# Minibinder variants against a DUF1652 domain-containing protein

The target was the DUF1652 domain-containing protein of Pseudomonas arsenicoxydans.

Target sequence: MFLSALELRNIVESSFLPRRCQCTLSPDLSMTVKVYADGATDHLDLVVSGINAKQLNGCREINDLIAGLRFDLEHRSAIQTLHPDRKAL

Starting binder (85 residues): SPPSGYYVLSVPMVRAFIKFGYLRALRFFLEEILEAVDDPNGRVYVYDGDKVIALKPDDEEAKEEVRRILERLLEEVEEAEEEQQ

Backbone model:
């Protein structure tokens, strides 16, 4: 299975519904995920950047990424900035 | 990252995979999670919007709820597979 950048971003963003989530993917396949607080607000509950998206090619890999992001979201103080070698797991 | 042996199921993620038509890989993944529900050492977390179900040993009520969710999602995959044919 091989996902386009648009499909990958949509899957990651959809994984947090109904929470608003913004996923961006740079040309070097570095991903940033922003998860917003509940409700109509611009407050961020989680920002993780530097995610290595090169290996996000299947259900398990993406599932493991989402699991890690949800774990970080529960702790709320785990803000990840620029981590080019972070595994998607 | 979660420890090995954990399965996290996001219902909206599954529905996004269905929308993009990655059905065979998704079916295999969902069936693997369903097996983990019956494994006494298996750990499954299900996210369905604001609802979170954490499957723990000896929680038969949570096991039944998670099983029902997985079976519903597998039916959606089967329906989508038929539409692709």

All structures and outcomes here were computed predictions, not laboratory measurements.

## D to E at position 50

The prediction was that D to E at position 50 weakened binding relative to the starting design, the first template. Loop residue D50 had only grazed target P18, and E50 found no lasting partner. The binder shifted, gaining contact with target D64 and F71 while losing its hydrogen bond to S15 and some packing on I11. The local contacts did not explain this shift.

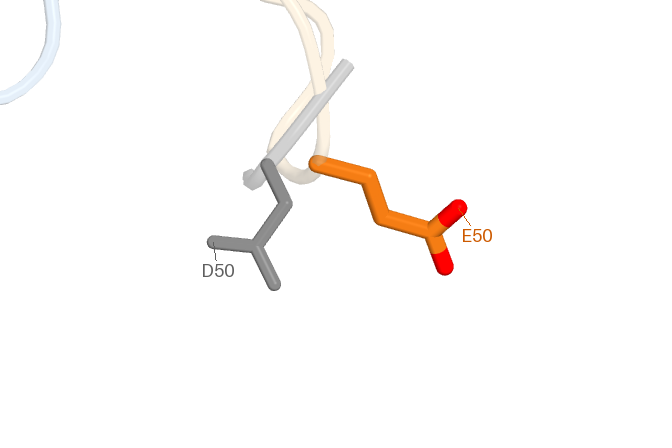
D to E at position 50, with the old binder overlaid on the new pose, the old side chain gray and the new orange; target residues would be blue, but none is close enough to draw. Only one of the repeated predictions is pictured each time, with dashes for its possible hydrogen bonds; the text follows the consensus of the predictions, so the two can differ.

## A to P at position 25

With A to P at position 25, the binder's predicted hold stayed about the same. In helix 2, A25 had rested against target M1, whereas P25 just brushed target C59, suggesting that the M1 contact mattered little. The template was unchanged.

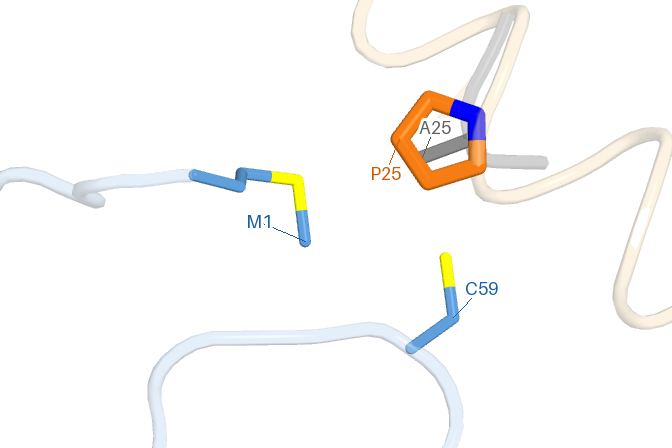
A to P at position 25, with target M1 and C59.

## L to M at position 26 and F to A at position 29

According to the model, L to M at position 26 with F to A at position 29 decreased binding. Both lay in helix 2. M26 preserved the leucine's contact with target C59, but A29 scarcely reached C59, where F29 had covered C59, R60 and N63. Losing the ring was the likelier cause, though neither replacement was tested alone.

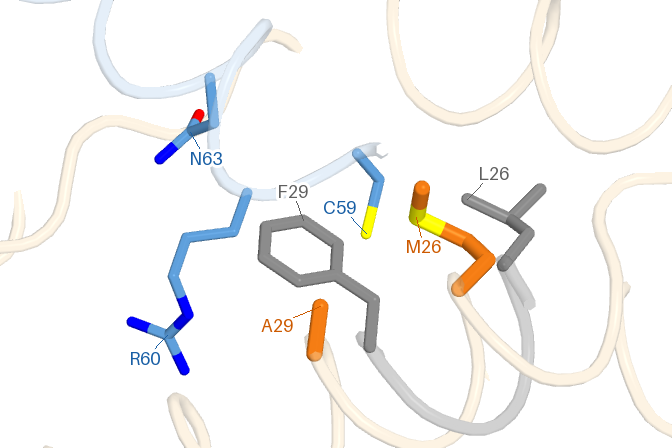
L to M at position 26 and F to A at position 29, with target C59, R60 and N63.

## S to D at position 10 and A to K at position 16

Against the template, S to D at position 10 with A to K at position 16 lowered predicted affinity. In strand 1, S10 had hydrogen-bonded to the backbone of target S15. D10 instead made a backbone hydrogen bond to target N63 and a salt bridge with R70. In helix 1, K16 touched target I11 as the alanine had. The pose moved, and binder F17 and Y22 left target M1. Neither replacement could be singled out.

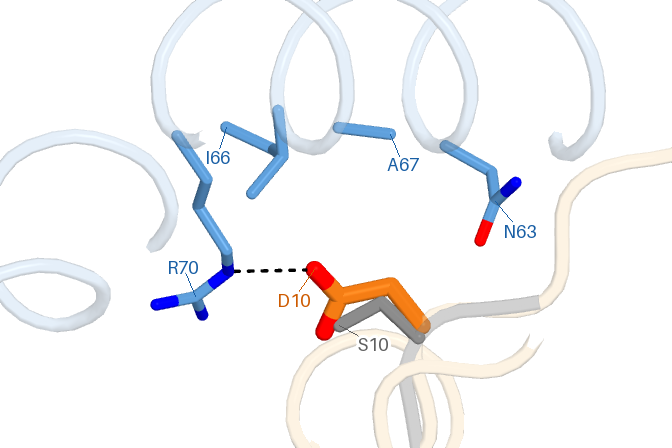
S to D at position 10, with the old binder overlaid on the new pose and target N63, I66, A67 and R70.

## Y to I at position 22

The variant with Y to I at position 22 appeared to have higher affinity in the model. Loop residue Y22 had lain against target M1, L3 and E7, hydrogen-bonding to E7 and the F2 backbone. I22 gave up those bonds and touched L3, E7 and I11.

The binder settled into a new pose, with strand 1 residues Y6 and S10 making backbone hydrogen bonds to target R60 and N63. The smaller nonpolar side chain may have allowed this closer fit. This variant became the template.

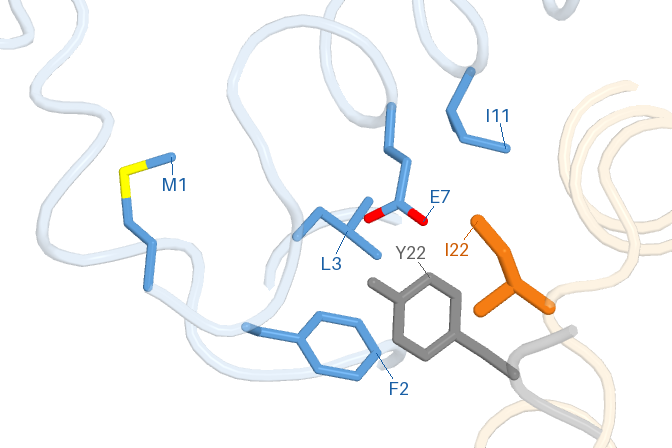
Y to I at position 22, with target M1, F2, L3, E7 and I11.

## P to N at position 12

The expectation from modelling was that P to N at position 12 weakened binding. Like the proline, N12 in helix 1 touched target S15, and it added a hydrogen bond to the backbone of target L17. However, binder Y6 and S10 lost their new backbone bonds. Proline's rigidity may have helped position the neighboring strand.

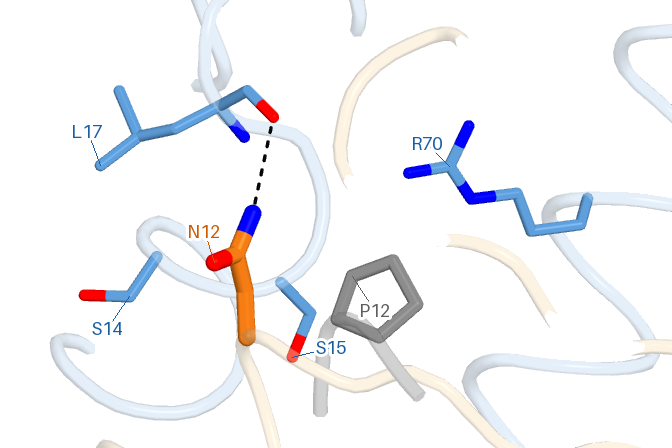
P to N at position 12, with target S14, S15, L17 and R70.

## Y to F at position 47

With Y to F at position 47, the predicted hold loosened greatly. In strand 2, Y47 had leaned on target R70 and hydrogen-bonded to R70 and E74. F47 kept only the packing, and the backbone bonds from binder Y6 and S10 also disappeared. Since the residues differ only by a hydroxyl, that group apparently helped anchor this pose.

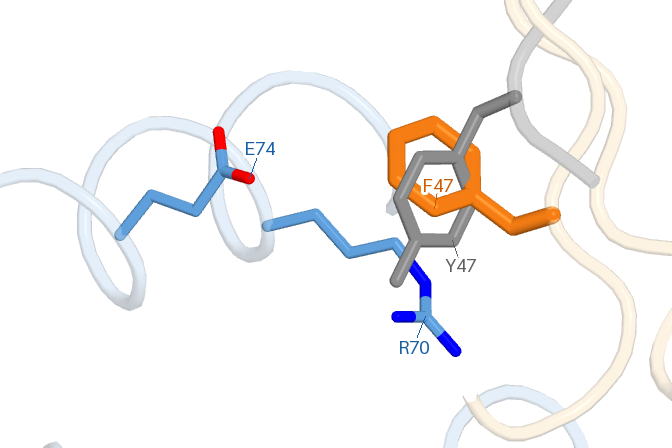
Y to F at position 47, with target R70 and E74.

## F to L at position 29 and Y to R at position 47

According to the model, F to L at position 29 with Y to R at position 47 sharply decreased binding. L29 retained the phenylalanine's contacts with target C59, R60 and N63. R47 formed a salt bridge with target E74 but put a positive charge beside R70. The pose shifted, again breaking the Y6 and S10 backbone bonds. Losing the tyrosine and adding repulsion were plausible causes, although L29 may have contributed.

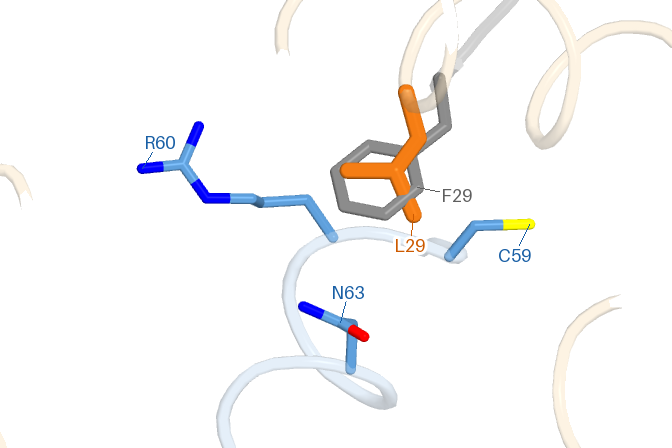
F to L at position 29, with target C59, R60 and N63.

## S to D at position 10

Against the template, S to D at position 10 raised predicted affinity. D10 kept the serine's backbone hydrogen bond to target N63 and added a salt bridge with R70, the likely source of the gain. Binder R24 also engaged target F2. The earlier D10 variant had carried both K16 and Y22, so either could have accounted for its different result. The new template combined I22 and D10.

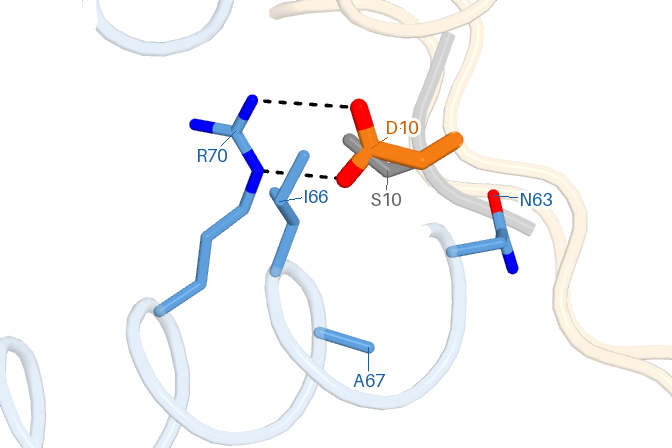
S to D at position 10, with target N63, I66, A67 and R70.

## P to N at position 12 and F to H at position 20

The variant with P to N at position 12 and F to H at position 20 seemed weaker in the predictions. N12 still touched target S15. In helix 1, F20 had packed against target N10 and S14, while H20 kept the N10 contact and hydrogen-bonded to S14. N12 had already been unfavorable alone, so the histidine's effect remained unclear.

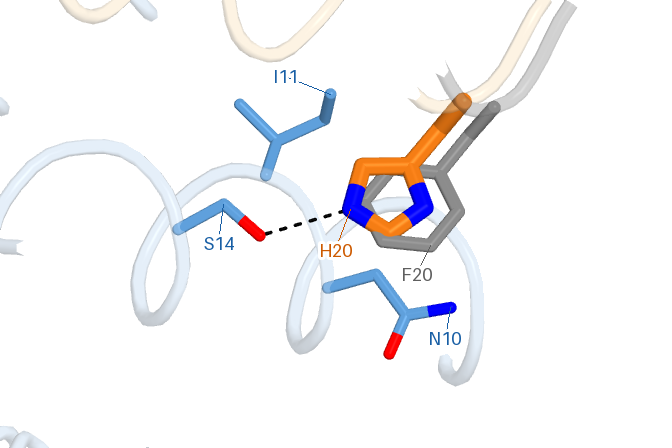
F to H at position 20, with target N10, I11 and S14.

## D to W at position 10

The prediction was that D to W at position 10 greatly weakened binding. W10 kept the backbone bond to target N63 and lay against I66 and R70, but the salt bridge was gone, and binder R24 left target F2. A small acidic side chain apparently suited the space beside R70 much better than a bulky ring.

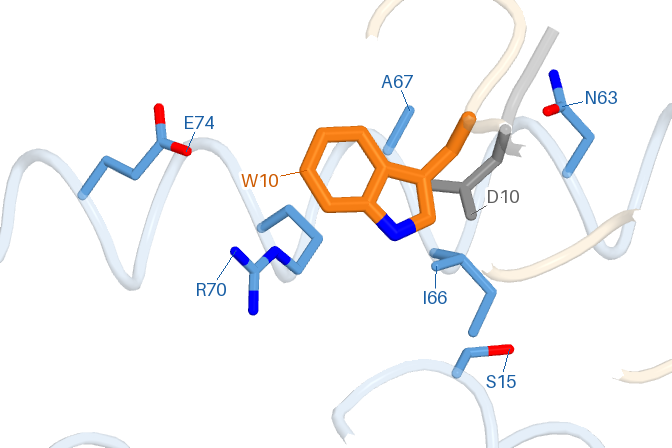
D to W at position 10, with target S15, N63, I66, A67, R70 and E74.

## Y to R at position 6 and F to M at position 29

With Y to R at position 6 and F to M at position 29, the predicted hold loosened. R6 preserved the backbone bond to target R60 but lost the tyrosine's contact with L89. M29 reached target C59 and N63 but no longer R60. Both replacements removed aromatic packing, and their effects could not be separated.

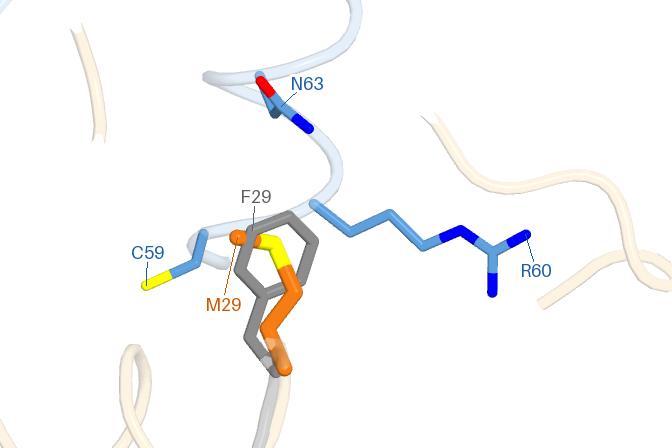
F to M at position 29, with target C59, R60 and N63.

## I to N at position 22

According to the model, I to N at position 22 decreased binding. I22 had sat against target E7 and I11, whereas N22 only skimmed L3. Binder F17 also lost contact with target I62. Taken with the tyrosine result, this suggested that the site preferred a medium-sized nonpolar residue.

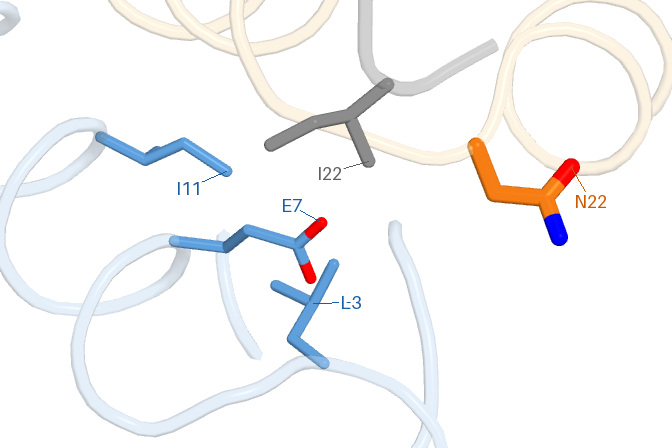
I to N at position 22, with target L3, E7 and I11.

## P to W at position 12

Against the template, P to W at position 12 lowered predicted affinity. W12 touched target S15 just as P12 had, and no contacts were lost, so they offered no explanation. As with asparagine, the cost may have come from removing proline's restraint on the backbone.

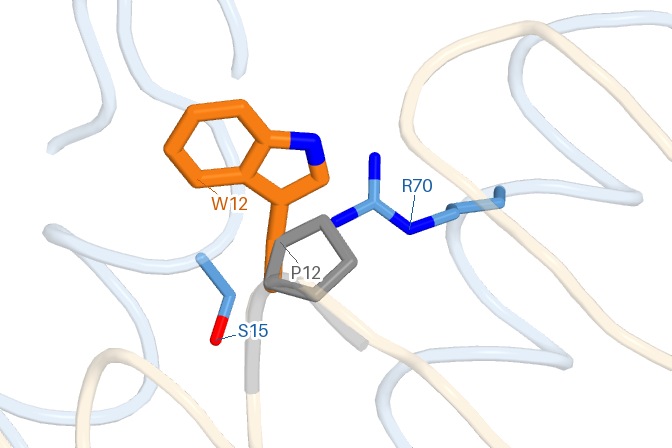
P to W at position 12, with target S15 and R70.

## G to L at position 5 and M to A at position 13

The variant with G to L at position 5 and M to A at position 13 appeared to have higher affinity in the model. Neither residue at loop position 5 made lasting contact with the target. In helix 1, M13 had touched target I62, N63 and I66, while A13 touched only I66. Binder P12, F20 and I22 gained contacts with target R70, I11 and F2, respectively.

Alanine may have let the helix settle closer, or leucine may have stiffened the loop, but neither was tested alone. Both were carried into the template.

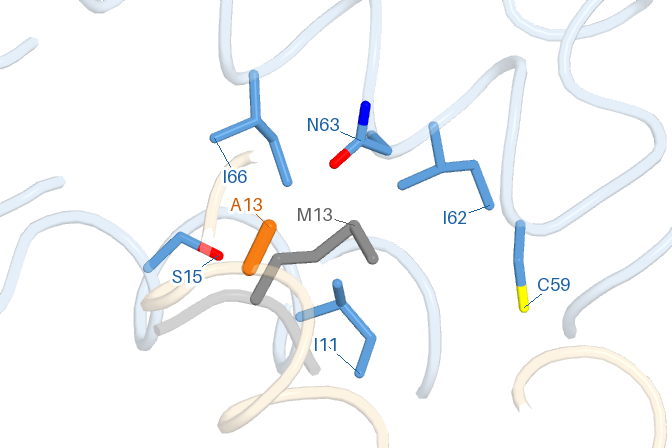
M to A at position 13, with target I11, S15, C59, I62, N63 and I66.

## F to W at position 20

The expectation from modelling was that F to W at position 20 left binding about the same. W20 kept the phenylalanine's packing on target N10 and I11 and added a hydrogen bond to S14. The larger ring fitted without evident benefit, and the template kept F20.

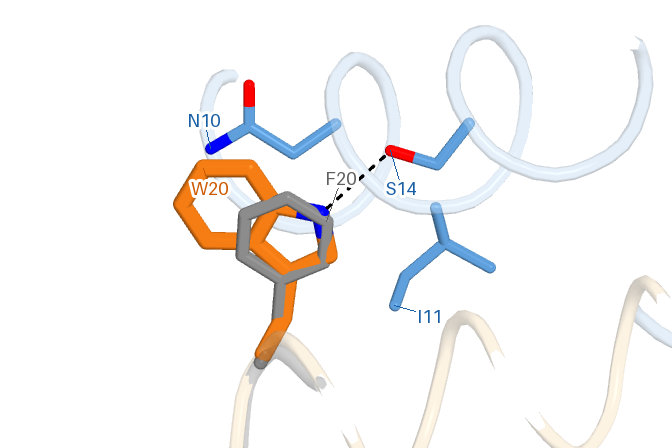
F to W at position 20, with target N10, I11 and S14.

## Final design

The best design carried G to L at position 5, S to D at position 10, M to A at position 13 and Y to I at position 22. It was predicted to bind far better than the starting design, and its interface was modelled with confidence.

Final sequence: SPPSLYYVLDVPAVRAFIKFGILRALRFFLEEILEAVDDPNGRVYVYDGDKVIALKPDDEEAKEEVRRILERLLEEVEEAEEEQQ

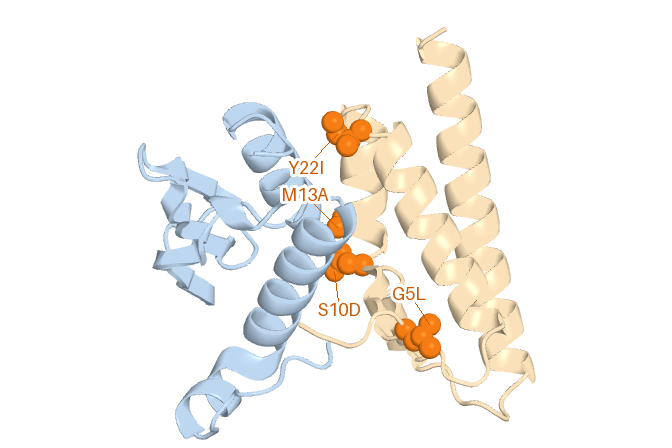
The final complex, with the target pale blue, the binder pale orange and the side chains that differ from the start as orange spheres.

## What the predictions favored

The predictions favored a binder strand running along a target helix, with backbone hydrogen bonds from Y6 to target R60 and from V8 and D10 to target N63. Beside target R70, they favored aspartate at position 10 and tyrosine at position 47, although the final model showed only packing for Y47.

Nonpolar side chains carried most of the remaining interface. Binder A16, F17 and F20 covered target I11, while F17, L26 and F29 surrounded target C59. Position 22, near target F2 and L3, did best with isoleucine, and position 20 accepted either phenylalanine or tryptophan. Proline was preferred at position 12. Alanine at position 13 and phenylalanine at position 29 were supported only by paired replacements.

The predictions argued most strongly against tryptophan at position 10 and against losing the tyrosine at position 47. They also disfavored tyrosine or asparagine at position 22 and glutamate at position 50. An added hydrogen bond or salt bridge was not enough in variants that lost the strand's backbone bonds.